# Reading a nanobody interface with SUMO, mutation by mutation

The target is small ubiquitin-related modifier (SUMO): MADEKTKDGVKSEKSHINLRVSSQDGSVVQFKIKKHAPLSKLMKVYCDRQGLTRKLIRFMFDGESIKETDTPALLEMEDEDAIEVFQEQLAGLI

The starting nanobody, numbered sequentially along its chain, is: QVQLVETGGGLVQPGGSLRLSCTASGFTSGTISEYWVRQAPGKGLEWLSGIRVSNGATSYARSVKGRFTISRDNAKNTLYLQMNSLQPDDTAVYFCVKEEYDDEYDLYAEYWGQGTQVTVSS

The two are predicted to dock like this:
Amino acid sequence: MADEKTKDGVKSEKSHINLRVSSQDGSVVQFKIKKHAPLSKLMKVYCDRQGLTRKLIRFMFDGESIKETDTPALLEMEDEDAIEVFQEQLAGLI
Amino acid sequence: QVQLVETGGGLVQPGGSLRLSCTASGFTSGTISEYWVRQAPGKGLEWLSGIRVSNGATSYARSVKGRFTISRDNAKNTLYLQMNSLQPDDTAVYFCVKEEYDDEYDLYAEYWGQGTQVTVSS
């Protein structure tokens, strides 16, 4: 009980990591997510909020595509790490 | 699409007043707090004032307490900062920030406006 008044934000911050998601147009959104949560949650929220179609977007960390089941802990992400967003290449039809 | 737009900045003489506005669009019901920060030339970000959505509680940094008033118009989805007794060291770019929590995904997102310049000079 005593921890809830002073610890709600602190408790959440201890279990969460801050990540910046950058697009090629220079925009950045900051997320705070649990270290063991699937990054698919972050990717879904980002696309929904930015009006993007998930299957047309690639999320990259350290030059590698992020898989739906990857977590910040699994990828050994550190606080304030950046995720880059790119348009998936379509078969030249656009 | 989520968007925050600050307006109301400008040039004002010492002792003057300005009201900043931050109009939000594209947000849903996940907001937990809204606040103002500023960045003076050559300095870091300084938190100024915030509103907690759950109970409407407001808070202020010591540097602005008594001079600045944060408020909200829910019908217009607009956050305000009334700034009185402005002095040259209040010169900065002022940003509004809106924090959302999504309990389905257990994540926080902070959305920032582009900022509005406030210049206080004699």

Every structure and binding effect described here is computed rather than measured.

## CDR1 and the CDR3 loop

The first step is F27D/Y108E, and predicted binding by this variant resembles that of the running best, the starting design. In CDR1, F27 only grazes target R49, whereas D27 forms a salt bridge and a backbone hydrogen bond with it. In CDR3, E108 keeps the tyrosine's packing and backbone pairing with target K32. Binder V2 gains a hydrogen bond to target Q50, but binder K98 now sits near the like-charged R49, which may cancel the gains. Neither mutation is kept.

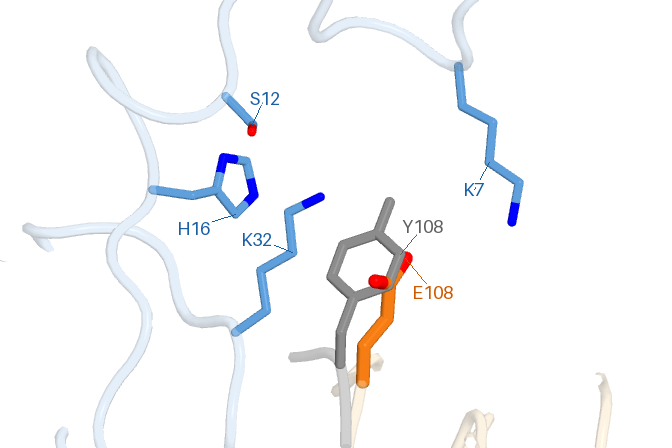
Y108E near target K7, S12, H16 and K32, with the old side chain gray, the new one orange and target residues blue. Throughout, dashed lines are the polar contacts of just the one model drawn; the text follows the consensus of the predictions, so the two can differ.

With E100R/D106L, the binder's modelled hold on the target is essentially unchanged. These CDR3 mutations remove salt bridges to target R49 and K34, respectively, and put R100 beside a like charge. However, the binder shifts, and its E104 takes over the pairing with R49, perhaps compensating. The starting design stays.

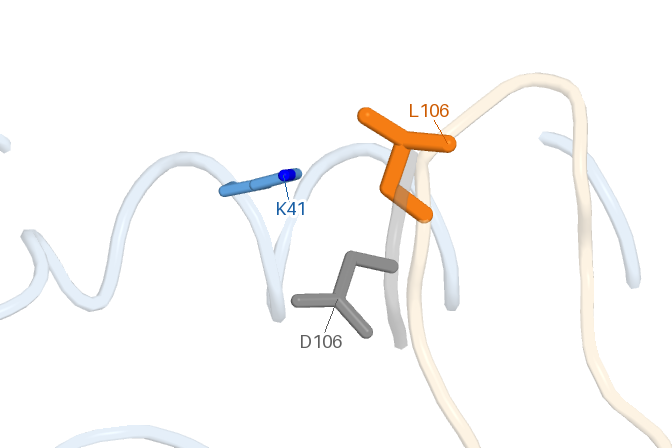
D106L near target K41, with the old binder laid onto the new pose.

Our model estimates that A109M/E110Q makes little difference to binding. Binder A109 rests on target F31, and in a shifted pose methionine also reaches V29 and V45. Q110 preserves the backbone hydrogen bond to target Q30. The extra contact brings no evident benefit, and the pair is dropped.

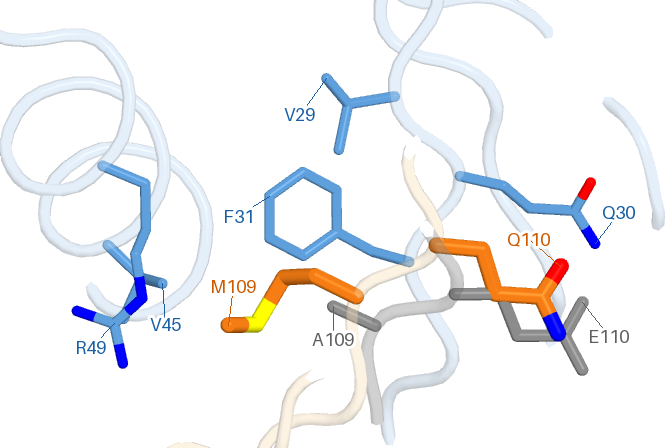
A109M/E110Q with target V29, Q30, F31, V45 and R49.

Judged against the running best, L107K confers greatly diminished predicted binding. The leucine nestles between F31 on a target strand and L42 and V45 on the helix. With lysine, the binder cannot be placed reliably, probably because burying a charge among these nonpolar residues is costly.

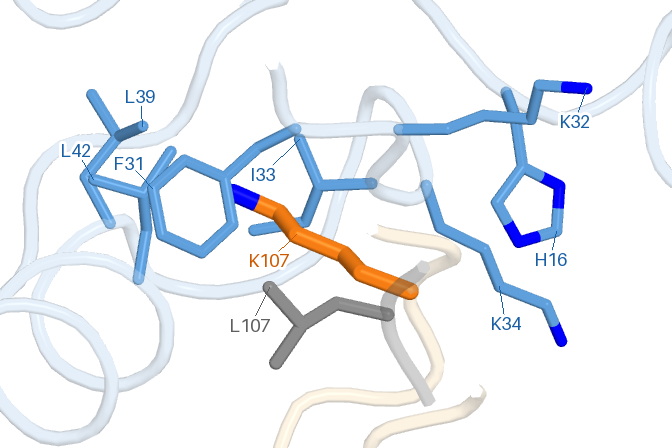
L107K laid onto the earlier pose, near target F31, I33 and L42.

If Y105W is applied to the binder, binding is expected to go down. Y105 lies against K41, K44 and V45 of the target helix, while the tryptophan variant has no dependable pose. The larger ring may fit this surface poorly.

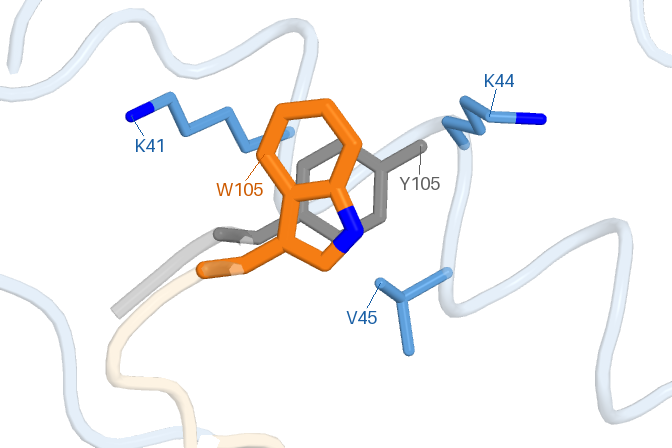
Y105W beside target K41, K44 and V45.

Computed binding by the D106L variant trails that of the running best. Leucine cannot replace the aspartate's salt bridge to target K34, and the docking becomes uncertain. This suggests that the bridge matters, and that the rearrangement seen alongside E100R masks its loss.

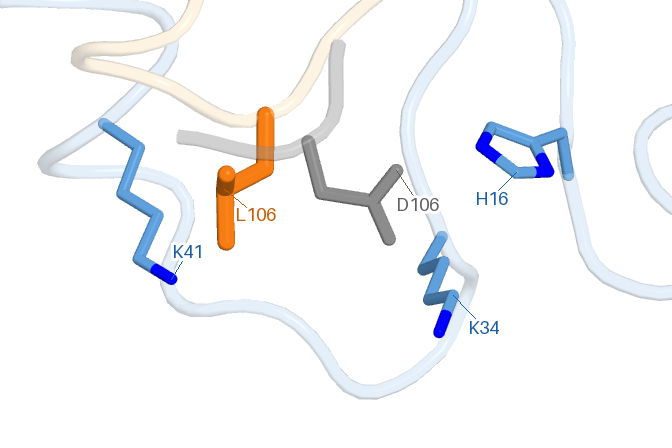
D106L laid onto the earlier pose, near target H16, K34 and K41.

With Y111K, the predicted hold on the target loosens. The tyrosine, at the end of CDR3, leans on target V29 and R49, and no clear binding mode emerges without it. Lysine removes the flat ring and could bring positive charge toward R49, and either might hurt.

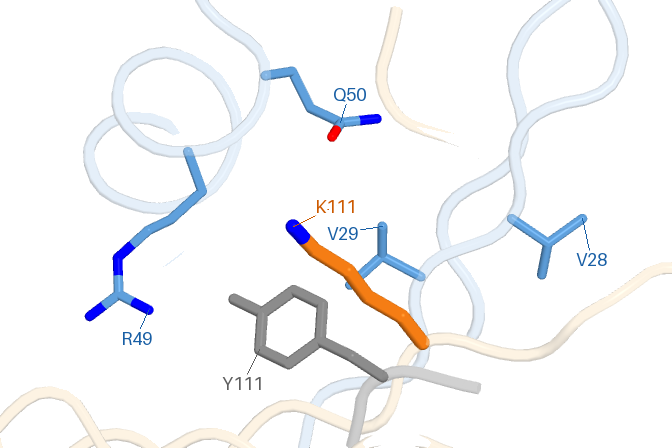
Y111K with target V28, V29, R49 and Q50.

## Along the target strand and helix

Our model estimates that E110F greatly boosts binding. The backbone at this position still pairs with target Q30, and the new ring now packs against that residue too. Since glutamine here, tried with A109M, brings no gain, the added packing is a likelier cause than charge removal alone. The E110F design becomes the running best.

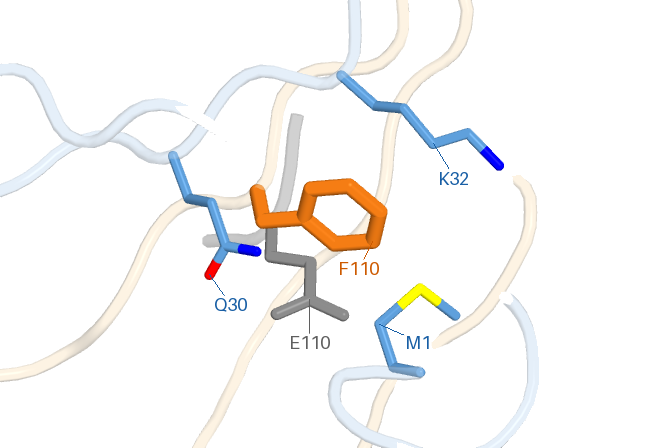
E110F with target M1, Q30 and K32.

Judged against this new running best, L107W confers far weaker modelled binding. L107 now contacts target F31, I33, K41, L42 and V45. Tryptophan keeps most of these but loses F31, and binder Y105 comes away from target K44. The side chain is nonpolar, but apparently too bulky to seat properly.

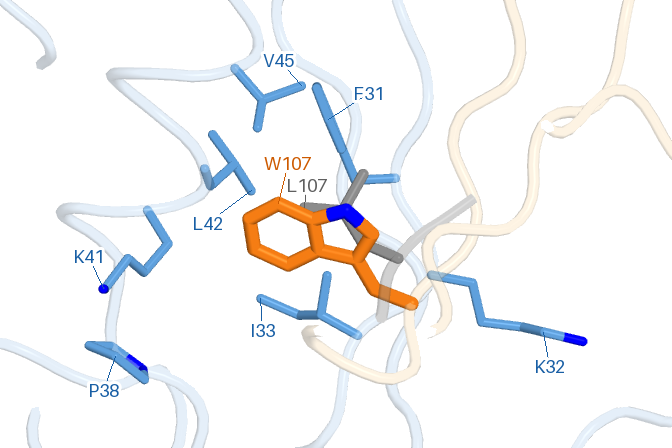
L107W among target F31, I33, K41, L42 and V45.

If S29E is applied to CDR1, predicted binding stays roughly flat. The serine merely brushes target R49, and glutamate finds no lasting partner, while binder L107 loses touch with target K41. A negative charge seems to offer little without an actual salt bridge, and the serine stays.

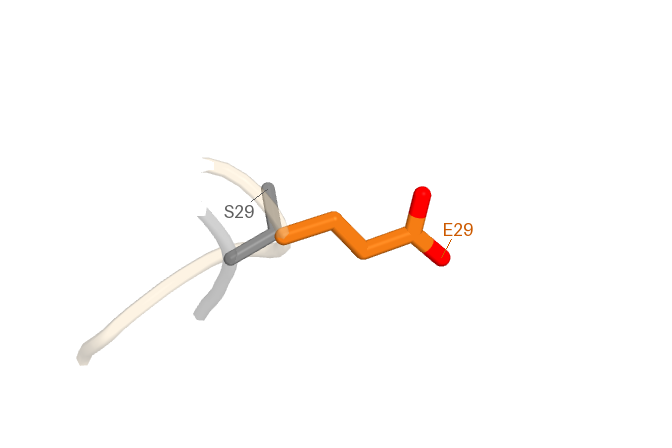
S29E, with no target residue close enough to be drawn.

Predicted binding by the A109V variant surpasses that of the running best. Valine keeps the alanine's contact with target F31 and extends to R49, although binder V2 and Y111 give up their own contacts with that arginine. A compact, branched side chain suits an extended backbone and may fill this space more snugly. A109V is carried forward with E110F.

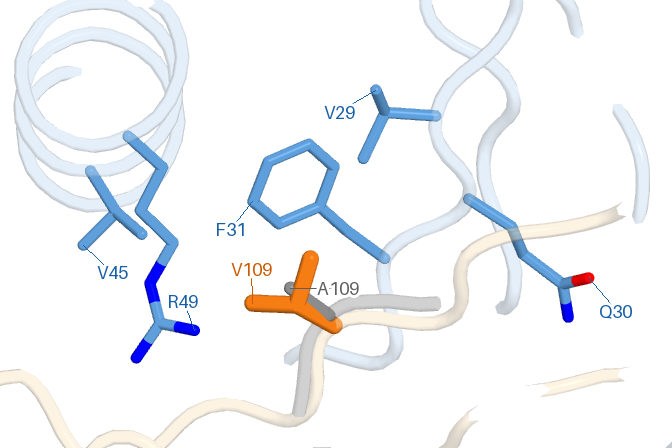
A109V with target V29, Q30, F31, V45 and R49.

## CDR2 and the charges around CDR3

With A57K/E99M, the computed hold on the target loosens. Neither position 57 in CDR2 nor position 99 in CDR3 makes sustained contact with the target, before or after. The contacts do not explain the loss, and both mutations are set aside.

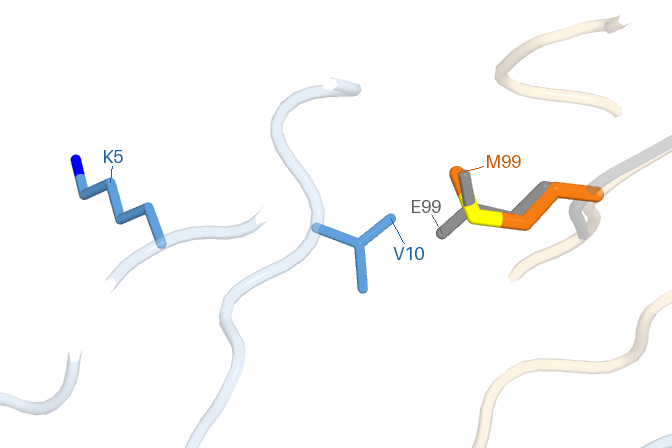
E99M with target K5 and V10.

Our model estimates that S59E/Y105E boosts binding. Position 59 in CDR2 has no stable target partner in either form. At 105, glutamate gives up the tyrosine's contact with target K44, still lies against K41 and V45, and adds a salt bridge to K41. That bridge is a plausible cause, though no step separates the two mutations. Both join the running best.

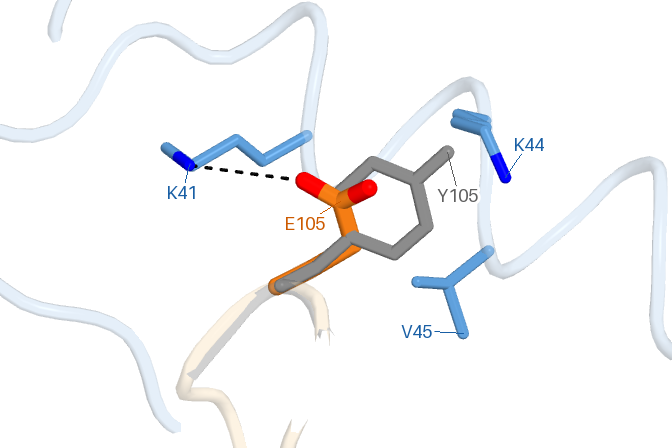
Y105E beside target K41, K44 and V45.

## The middle of CDR3

Judged against the running best, L107N confers sharply reduced predicted binding. Leucine spans target F31, I33, K41, L42 and V45, whereas the asparagine variant yields no trustworthy pose. The two side chains are similar in shape, so the likely problem is a polar amide in a greasy groove.

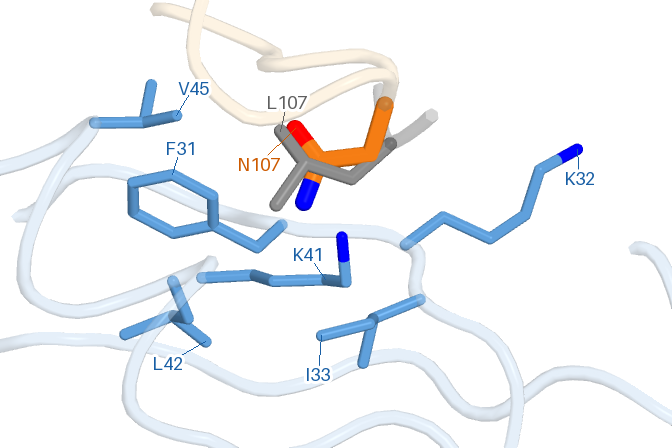
L107N laid onto the earlier pose, among target F31, I33, K41, L42 and V45.

If D102R is applied, binding is expected to go down. In the running best, D102 forms a salt bridge with target R49. Arginine instead pairs with target D48 and touches V45, and binder Y111 regains its contact with R49. But the new positive charge also sits close to R49, and trading attraction for repulsion seems to outweigh those gains.

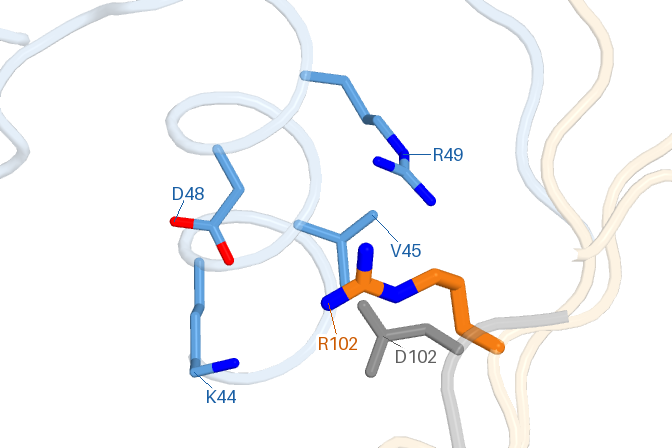
D102R with target K44, V45, D48 and R49.

Modelled binding by the L107V/Y108D variant trails that of the running best. The binder shifts, and the shorter valine retains only target I33 and V45 from the leucine's contacts. D108 preserves the packing and backbone pairing with target K32. An underfilled groove is the likelier explanation, but a cost from Y108D cannot be excluded.

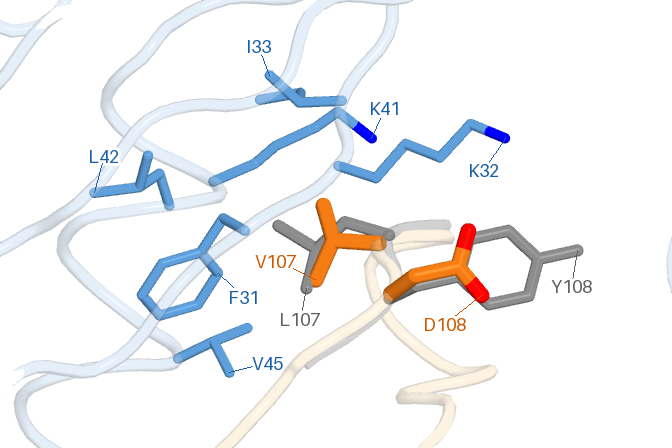
L107V/Y108D with target F31, K32, I33, K41, L42 and V45.

With L107Y, the predicted hold on the target loosens drastically. Tyrosine reaches target K41 and V45 but loses F31, I33 and L42. As the binder moves, its D106 picks up contacts with target H16 and K34, but its D102 parts from target R49 and its E105 from target V45. Like tryptophan, this ring appears too large for the groove.

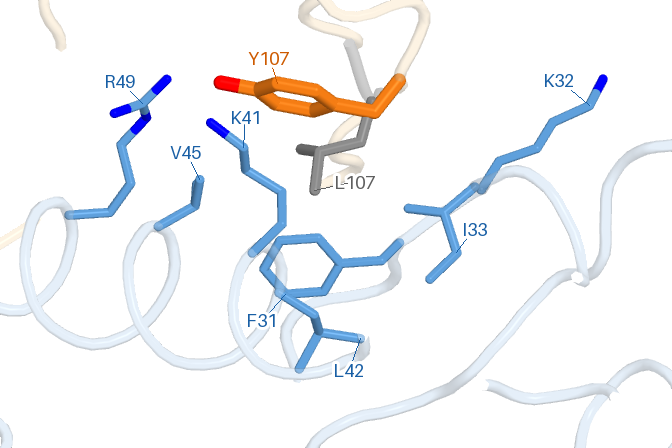
L107Y with target F31, I33, K41, L42, V45 and R49.

## The whole interface

The best design in the series carries S59E/Y105E/A109V/E110F and is predicted to bind far better than the start, with a confidently modelled interface.

Its sequence is: QVQLVETGGGLVQPGGSLRLSCTASGFTSGTISEYWVRQAPGKGLEWLSGIRVSNGATEYARSVKGRFTISRDNAKNTLYLQMNSLQPDDTAVYFCVKEEYDDEEDLYVFYWGQGTQVTVSS

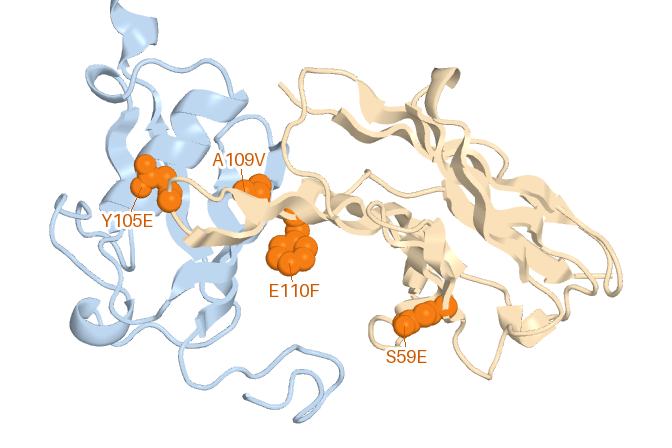
The final complex, with the target pale blue, the binder pale orange and side chains that differ from the start as orange spheres.

The predictions favor a CDR3 that runs along the target strand and anchors a leucine, L107, between that strand and the helix. Charged, polar and aromatic replacements there all cost heavily, and valine, tried only with Y108D, also falls short.

Beside this anchor, binder positions 108 and 110 pair through their backbones with target K32 and Q30. Those hydrogen bonds survive several side chain changes, and the predicted gains seem to come from packing added around them: phenylalanine at 110 against target Q30, and a compact valine at 109 against F31 and R49. At binder position 111, tyrosine resting on target V29 is preferred to lysine.

Around this core, the models favor acidic side chains that reach a basic target residue: E100 and D102 for R49, D106 for K34, and probably E105 for K41, though its benefit is seen only together with S59E. Adding acids in CDR1 brings no clear predicted gain. The choices to avoid are tryptophan at 105, positive charge at 102 or 111, uncompensated loss of the D106 salt bridge and, above all, replacing L107.